# Shaping a minibinder for a DUF1232 domain-containing protein

A phenylalanine sits about a helical turn from two aspartates on the target, a DUF1232 domain-containing protein, placing an oily ring beside negative charge. Every complex here is modeled and every binding outcome predicted, not measured.

Target sequence: MLSPIVKAATIDEYIENAASGIVPGELGRLADLSGRLWDKVTEADPVRHPRLQAQARILEILLVTYQPRYDELPSDERRALGELGVAASYLLKGYDVIPDEVEEIGFDDDAFLVDAVFSRNRDVIERWVASRLERSISASLFAPSR

Starting 77-residue minibinder: NEEKLFALAFIDDRIEIVEEEIEKAAGSDEELLELFEEFKAKLEEYKSEIEDNDLSYDEIKDILHDSAKVIREMYKR

Structure prediction before any mutation:
Amino acid sequence: MLSPIVKAATIDEYIENAASGIVPGELGRLADLSGRLWDKVTEADPVRHPRLQAQARILEILLVTYQPRYDELPSDERRALGELGVAASYLLKGYDVIPDEVEEIGFDDDAFLVDAVFSRNRDVIERWVASRLERSISASLFAPSR
Amino acid sequence: NEEKLFALAFIDDRIEIVEEEIEKAAGSDEELLELFEEFKAKLEEYKSEIEDNDLSYDEIKDILHDSAKVIREMYKR
């Protein structure tokens, strides 16, 4: 193969497709529900998923902060917010499912998706976090390159 | 079909994890290498199951859980 690696199914393709369905009204709904993100991820083992709880806090803060201003944001920030919405929607998808069915394995897919969304939008997220918080927390938010 | 797309992406990521561990084991631990190659083959079979069949949502979820378990078993070694 003399061209870039072509993947039949990549997480980037999933995120792009899912984000195309996130309209501003859905972002508003997700922002309203975002306080539940913490309740969901407190069940995850922080040794197995070291970034997920911090990511859930940042998801809540950023959705609540920037969703009301969606139409004022530049295109890269609107894309980032839509993709944060994808992550939040996925985390909340099983919220009304049987809670005692939560296994350590049950967060592997959640962590995979949230890590990917954060990595894709790192520049925007770092900019937003810096403007809201004084501390660098990059090691707690972004997966190492592989 | 977003569910298939996600599931295939997740399993591909799991395969990459095993491939990294295969590379680490190569040339130093032949028994571990063979075991990790078996784990990789199992993940590839799961991927084919999703690609080749018209699976329900619940069946795809079960395969994702099994794929995650392969990684947990690998790290126990």

That phenylalanine is target F112. Binder helix 1 covers it and target Y14, while helix 3 meets target I105 and D108. Each mutant is compared with the parent sequence, the best design so far.

## L8Y, F10M and E16R

How would L8Y, F10M and E16R change the interaction? They are predicted to weaken it greatly, so the parent sequence stays.

The mutant cannot be placed reliably, leaving only the old helix 1 contacts as clues. Binder L8 rests on target A9, and binder F10 on target D108, D109 and F112. Binder E16 forms a salt bridge with target K7, which arginine would plausibly repel.

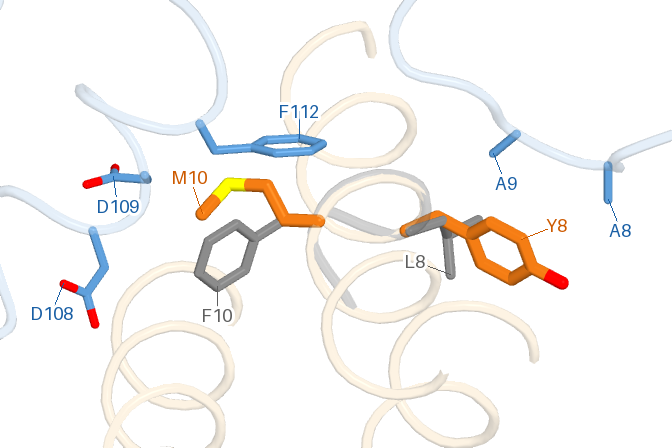
F10M and L8Y overlaid on the parent pose near target A9 and F112, with old side chains gray, new ones orange and target residues blue. In every panel, a dashed line is a polar contact in that particular model; the text goes by what most predictions agree on, which may be fewer bonds.

## D13Q, S28I and K69E

What do D13Q, S28I and K69E mean for binding? Predicted binding falls sharply, and the swaps are dropped.

No dependable complex emerges. Binder D13 touches target F112 and pairs with target R146, a salt bridge that neutral glutamine cannot make. Binder K69 lies against target I105, while S28, in a binder loop, has no lasting contact.

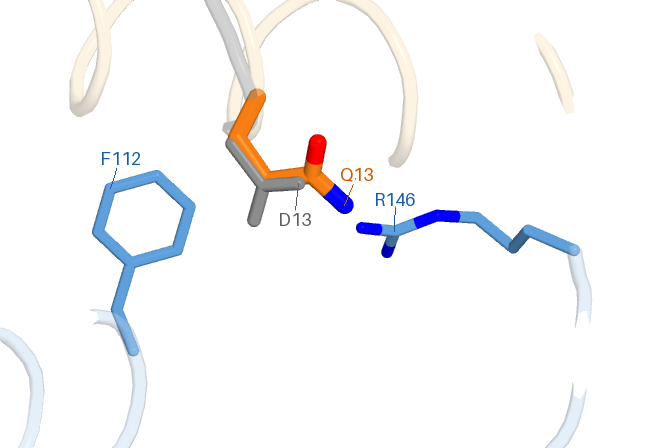
D13Q overlaid on the parent pose beside target F112 and R146.

## I50V, H65K and R72Y

Is the I50V, H65K and R72Y mutant better, worse or tied? Better, by prediction, and it becomes the parent sequence.

On helix 3, binder R72 pairs with target D108 but sits near the like charge of target R48. Tyrosine trades both for nonpolar contact with target I105. Binder K65 only grazes that isoleucine, where histidine rested against it, and position 50 on helix 2 stays off the interface. No single swap can take the credit.

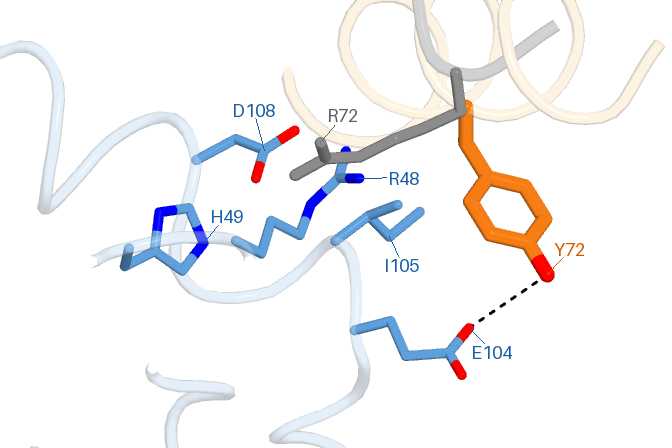
R72Y among target R48, I105 and D108.

## F10Y and K65W

How would F10Y and K65W affect the interaction? They are expected to weaken it severely, and neither is kept.

The mutant's placement is uncertain. Tyrosine adds a hydroxyl where binder F10 meets target D108, D109 and F112, and tryptophan adds bulk near target I105. Either might crowd the interface.

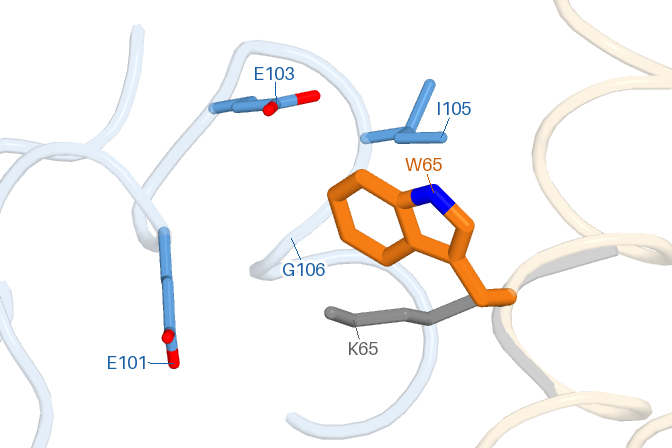
K65W overlaid on the parent pose near target E101 and I105.

## L5I, L8R and A9G

What follows for binding from L5I, L8R and A9G? A large predicted reduction, so the parent sequence stands.

In the parent, binder L5 lies on target A9, E13 and Y14, binder L8 is peripheral, and binder A9 nestles against target T10, I11 and F112. Glycine removes that methyl group and may loosen helix 1, though no trustworthy complex shows this.

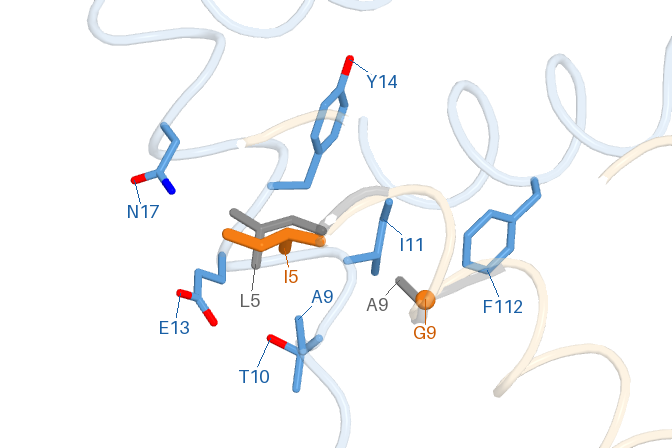
A9G and L5I overlaid on the parent pose near target I11, Y14 and F112.

## D12M and Y72K

Do D12M and Y72K come out better, worse or level? Far worse in the prediction, and both are discarded.

Binder D12 only brushes target A8 and A9, whereas binder Y72 leans on target I105. Lysine gives up the ring and could bring positive charge near target R48, but without a reliable pose the cause remains open.

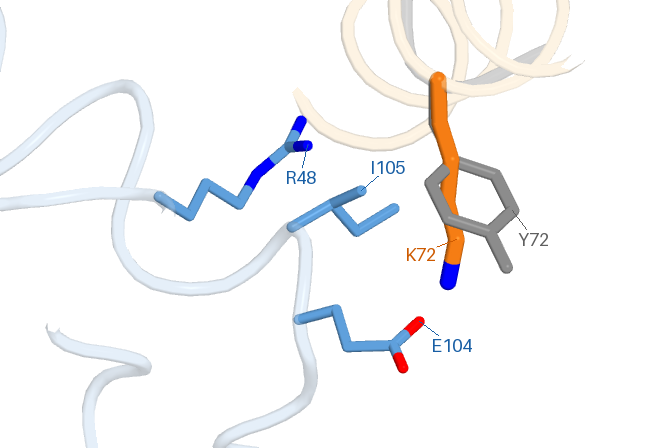
Y72K overlaid on the parent pose near target R48, E104 and I105.

## A9L and I17E

How would A9L and I17E alter the interaction? They would weaken it greatly, by computation, and are not retained.

Binder L9 keeps target T10 and I11 and reaches target A9 and Y14, but loses target F112. Binder E17 loses isoleucine's faint touch on target R146. Salt bridges appear from binder E3 and K61 to target K93 and D109, respectively, yet do not rescue the mutant. Leucine may be too large to let helix 1 seat as before.

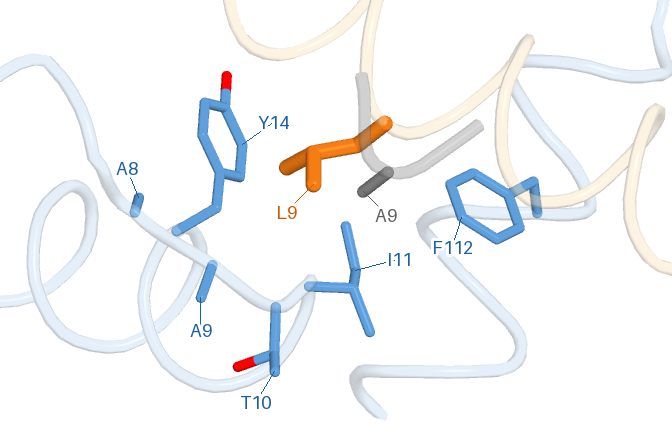
A9L among target T10, I11, Y14 and F112.

## E2N and L64M

What is the binding consequence of E2N and L64M? Predicted binding is enhanced, and both join the parent sequence.

At the start of helix 1, binder E2 lies against target Y14, N17 and A18. Asparagine keeps the tyrosine contact, and its amide hydrogen-bonds to target N17. Binder position 64 skims target Y90 and D109 before and after. The hydrogen bond may contribute, but the swaps are not tested apart.

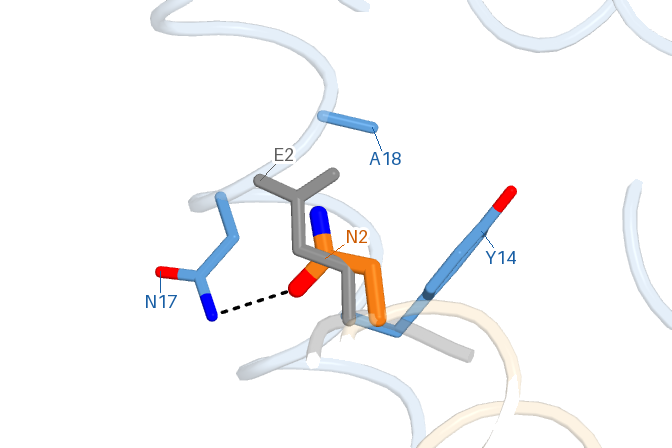
E2N beside target Y14, N17 and A18.

## K61R, K65I and Y72R

Better, worse or tied: where do K61R, K65I and Y72R land? Better, as modeled, and all three carry forward.

Binder K65 contacts target E101 and I105, whereas isoleucine meets target V102 and I105, a good nonpolar match. Binder R72 gives up tyrosine's contact with target I105, but regains the salt bridge to target D108 and hydrogen-bonds to the backbone of target E104. These gains may outweigh repulsion from target R48 and the loss of binder K61's hydrogen bond to target Y90.

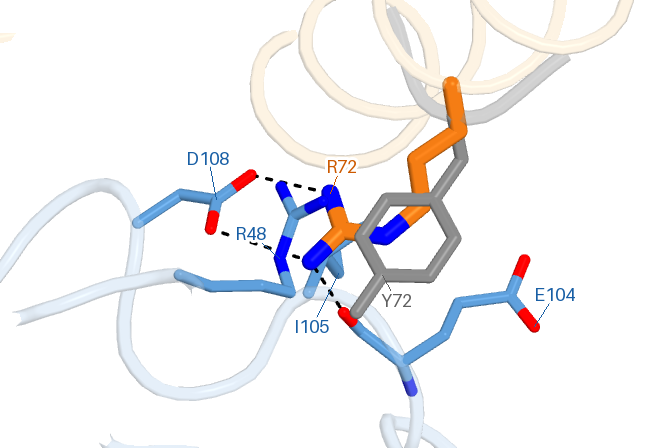
Y72R among target R48, E104, I105 and D108.

## N2E, E20D and M64K

How would N2E, E20D and M64K change the interaction? Little change is predicted, so the parent sequence remains.

Binder E2 loses the hydrogen bond to target N17, and the shorter binder D20 loses the salt bridge to target R146. Meanwhile, binder K64 gains a hydrogen bond to target Y90 and a salt bridge to target D109. The effects may cancel, or each may be small.

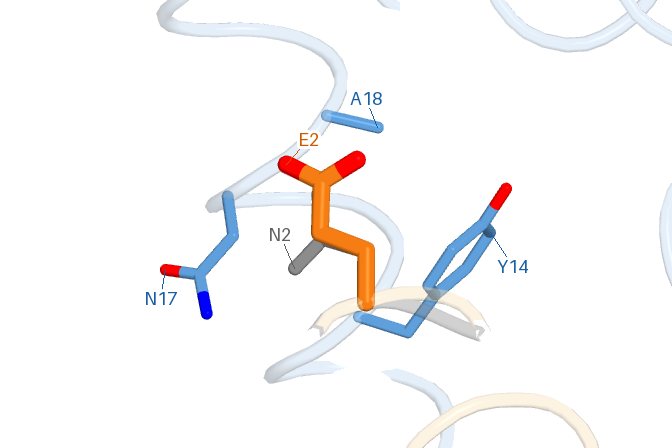
N2E beside target Y14, N17 and A18.

## F6W, L8G and E20Q

What do F6W, L8G and E20Q do to binding? Computed binding drops steeply, and none is kept.

Binder W6 retains phenylalanine's contacts with target I11, Y14, Y90, D109, F112 and L113, even adding a hydrogen bond to target Y90, so these contacts do not explain the loss. The larger ring may strain the fit, glycine may destabilize helix 1, and binder Q20 forfeits the salt bridge to target R146.

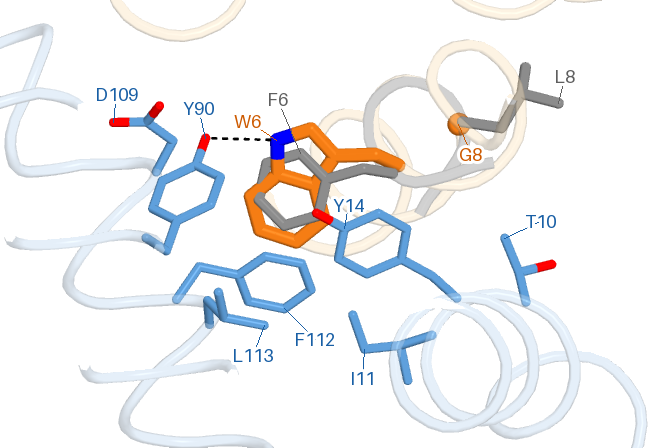
F6W and L8G with target T10, Y14, Y90 and F112.

## A9G and D13H

Are A9G and D13H better, worse or a tie? Far worse, by prediction, and both are dropped.

Binder A9 and D13 both touch target F112 in the parent, and the mutant finds no convincing placement. Glycine at position 9 again accompanies a large loss, suggesting that alanine's methyl matters, although histidine could also disturb the fit.

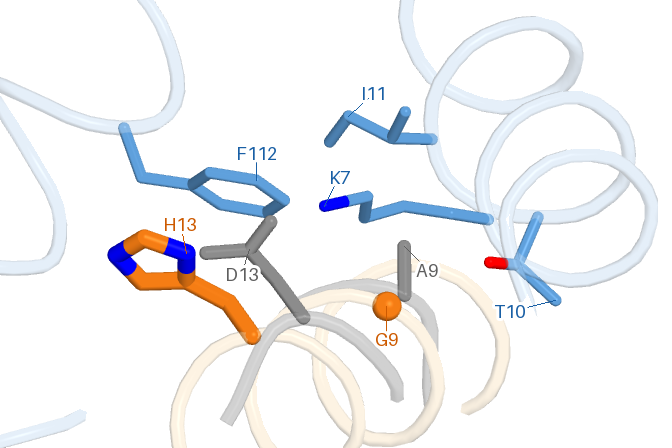
A9G and D13H overlaid on the parent pose near target T10, I11 and F112.

## L5I and I65L

How would L5I and I65L affect the interaction? They are expected to leave it about the same, and the parent sequence stays.

Binder I5 still meets target E13 and Y14. Binder L65 keeps target I105 but loses target V102, while binder N2 settles against target N17. Both swapped positions appear to tolerate a similarly sized nonpolar side chain.

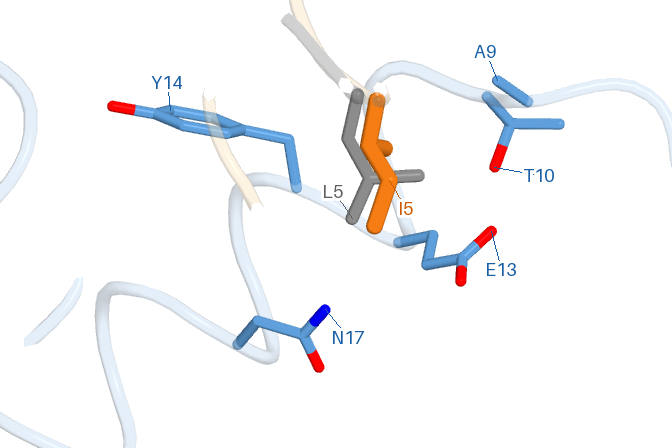
L5I beside target E13, Y14 and N17.

## F10V and R72Y

What happens to binding with F10V and R72Y? It is greatly reduced in the prediction, so neither carries forward.

The smaller binder V10 loses target D108. Binder Y72 lies on target V102 and I105, giving up arginine's bonds to target D108 and E104. The binder shifts, gaining a salt bridge from its R14 to target D109 but parting its F6, E20 and I65 from target F112, R146 and I105, respectively. Since Y72 appeared in an earlier improvement, valine is the likelier culprit, though the background differs.

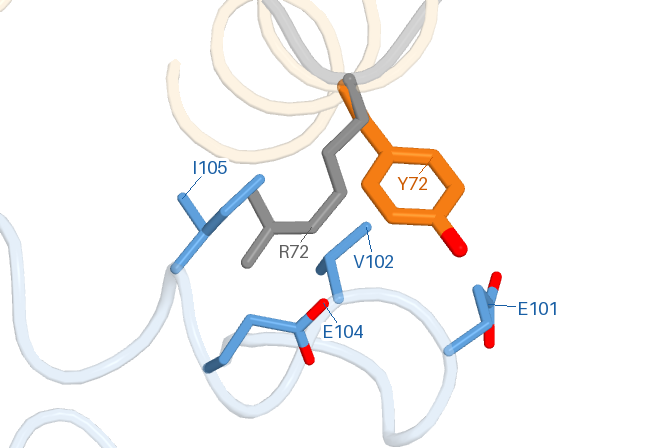
R72Y near target V102 and I105, with the parent binder overlaid on the new pose.

## E16D, E20R and R72I

Do E16D, E20R and R72I rate better, worse or even? Worse, as computed, and the parent sequence holds.

The shorter binder D16 loses salt bridges to target K7 and R146, and binder R20 faces that arginine with a like charge. Binder I72 touches target R48, E104 and I105 but cannot make arginine's polar bonds. Poorer charge matching plausibly explains the decline.

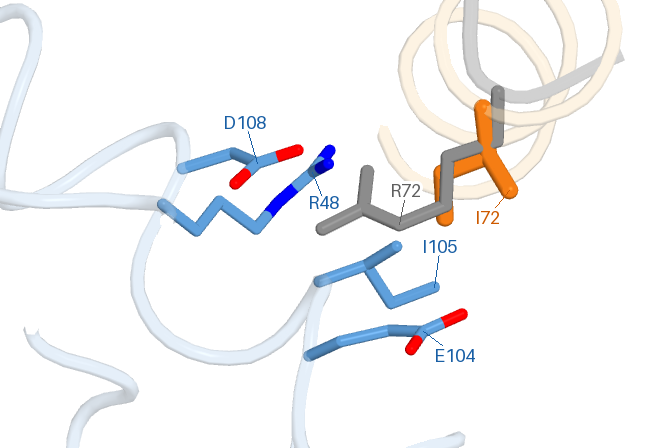
R72I among target R48, E104, I105 and D108.

## F6Y and E16R

How would F6Y and E16R change the interaction? They are predicted to weaken it greatly, and are not adopted.

Binder Y6 keeps phenylalanine's neighbors and hydrogen-bonds to the backbone of target D109, though burying a hydroxyl may carry a cost. Binder R16 replaces salt bridges to target K7 and R146 with likely repulsion from the latter. Contact with target I105 also passes from binder I65 to K69.

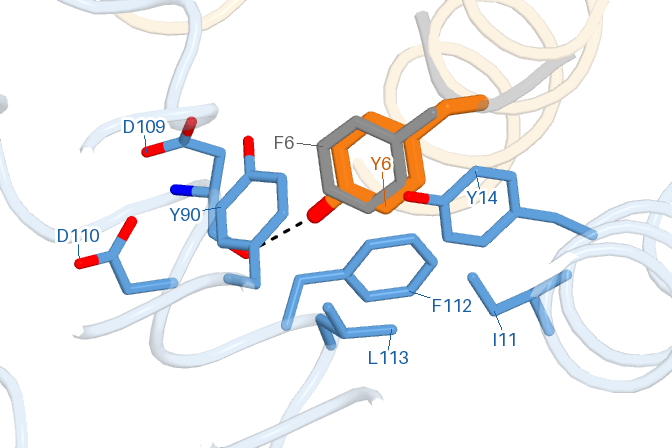
F6Y among target Y14, Y90, D109 and F112.

## What the target wants from a binder

The best design carries E2N, I50V, K61R, L64M and H65I, with R72 restored. It is predicted to bind far better than the start, through a confidently modeled interface.

Final sequence: NNEKLFALAFIDDRIEIVEEEIEKAAGSDEELLELFEEFKAKLEEYKSEVEDNDLSYDEIRDIMIDSAKVIREMYKR

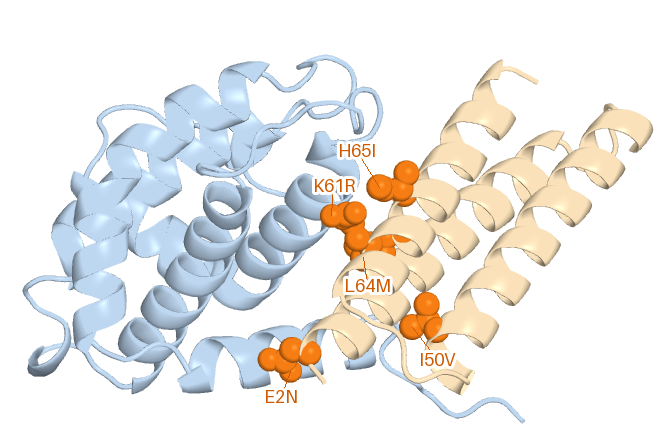
The final complex, with the target pale blue, the binder pale orange and side chains that differ from the start as orange spheres.

Because swaps come in groups, preferences at single positions are inferences. The predictions favor a closely fitted nonpolar core around target F112: phenylalanine at binder positions 6 and 10 and alanine at 9, with binder D13 alongside. Leucine or isoleucine suits binder position 5, against target Y14, and position 65, against target I105.

Around this core, they favor glutamates at binder positions 16 and 20, long enough to reach the basic patch of target K7 and R146. Binder R72 suits target D108 and the E104 backbone, while binder N2 offers target N17 a hydrogen bond that may be dispensable.

The predictions argue against resizing or adding hydroxyls to the core, putting glycine in helix 1, and facing target K7 or R146 with positive charge.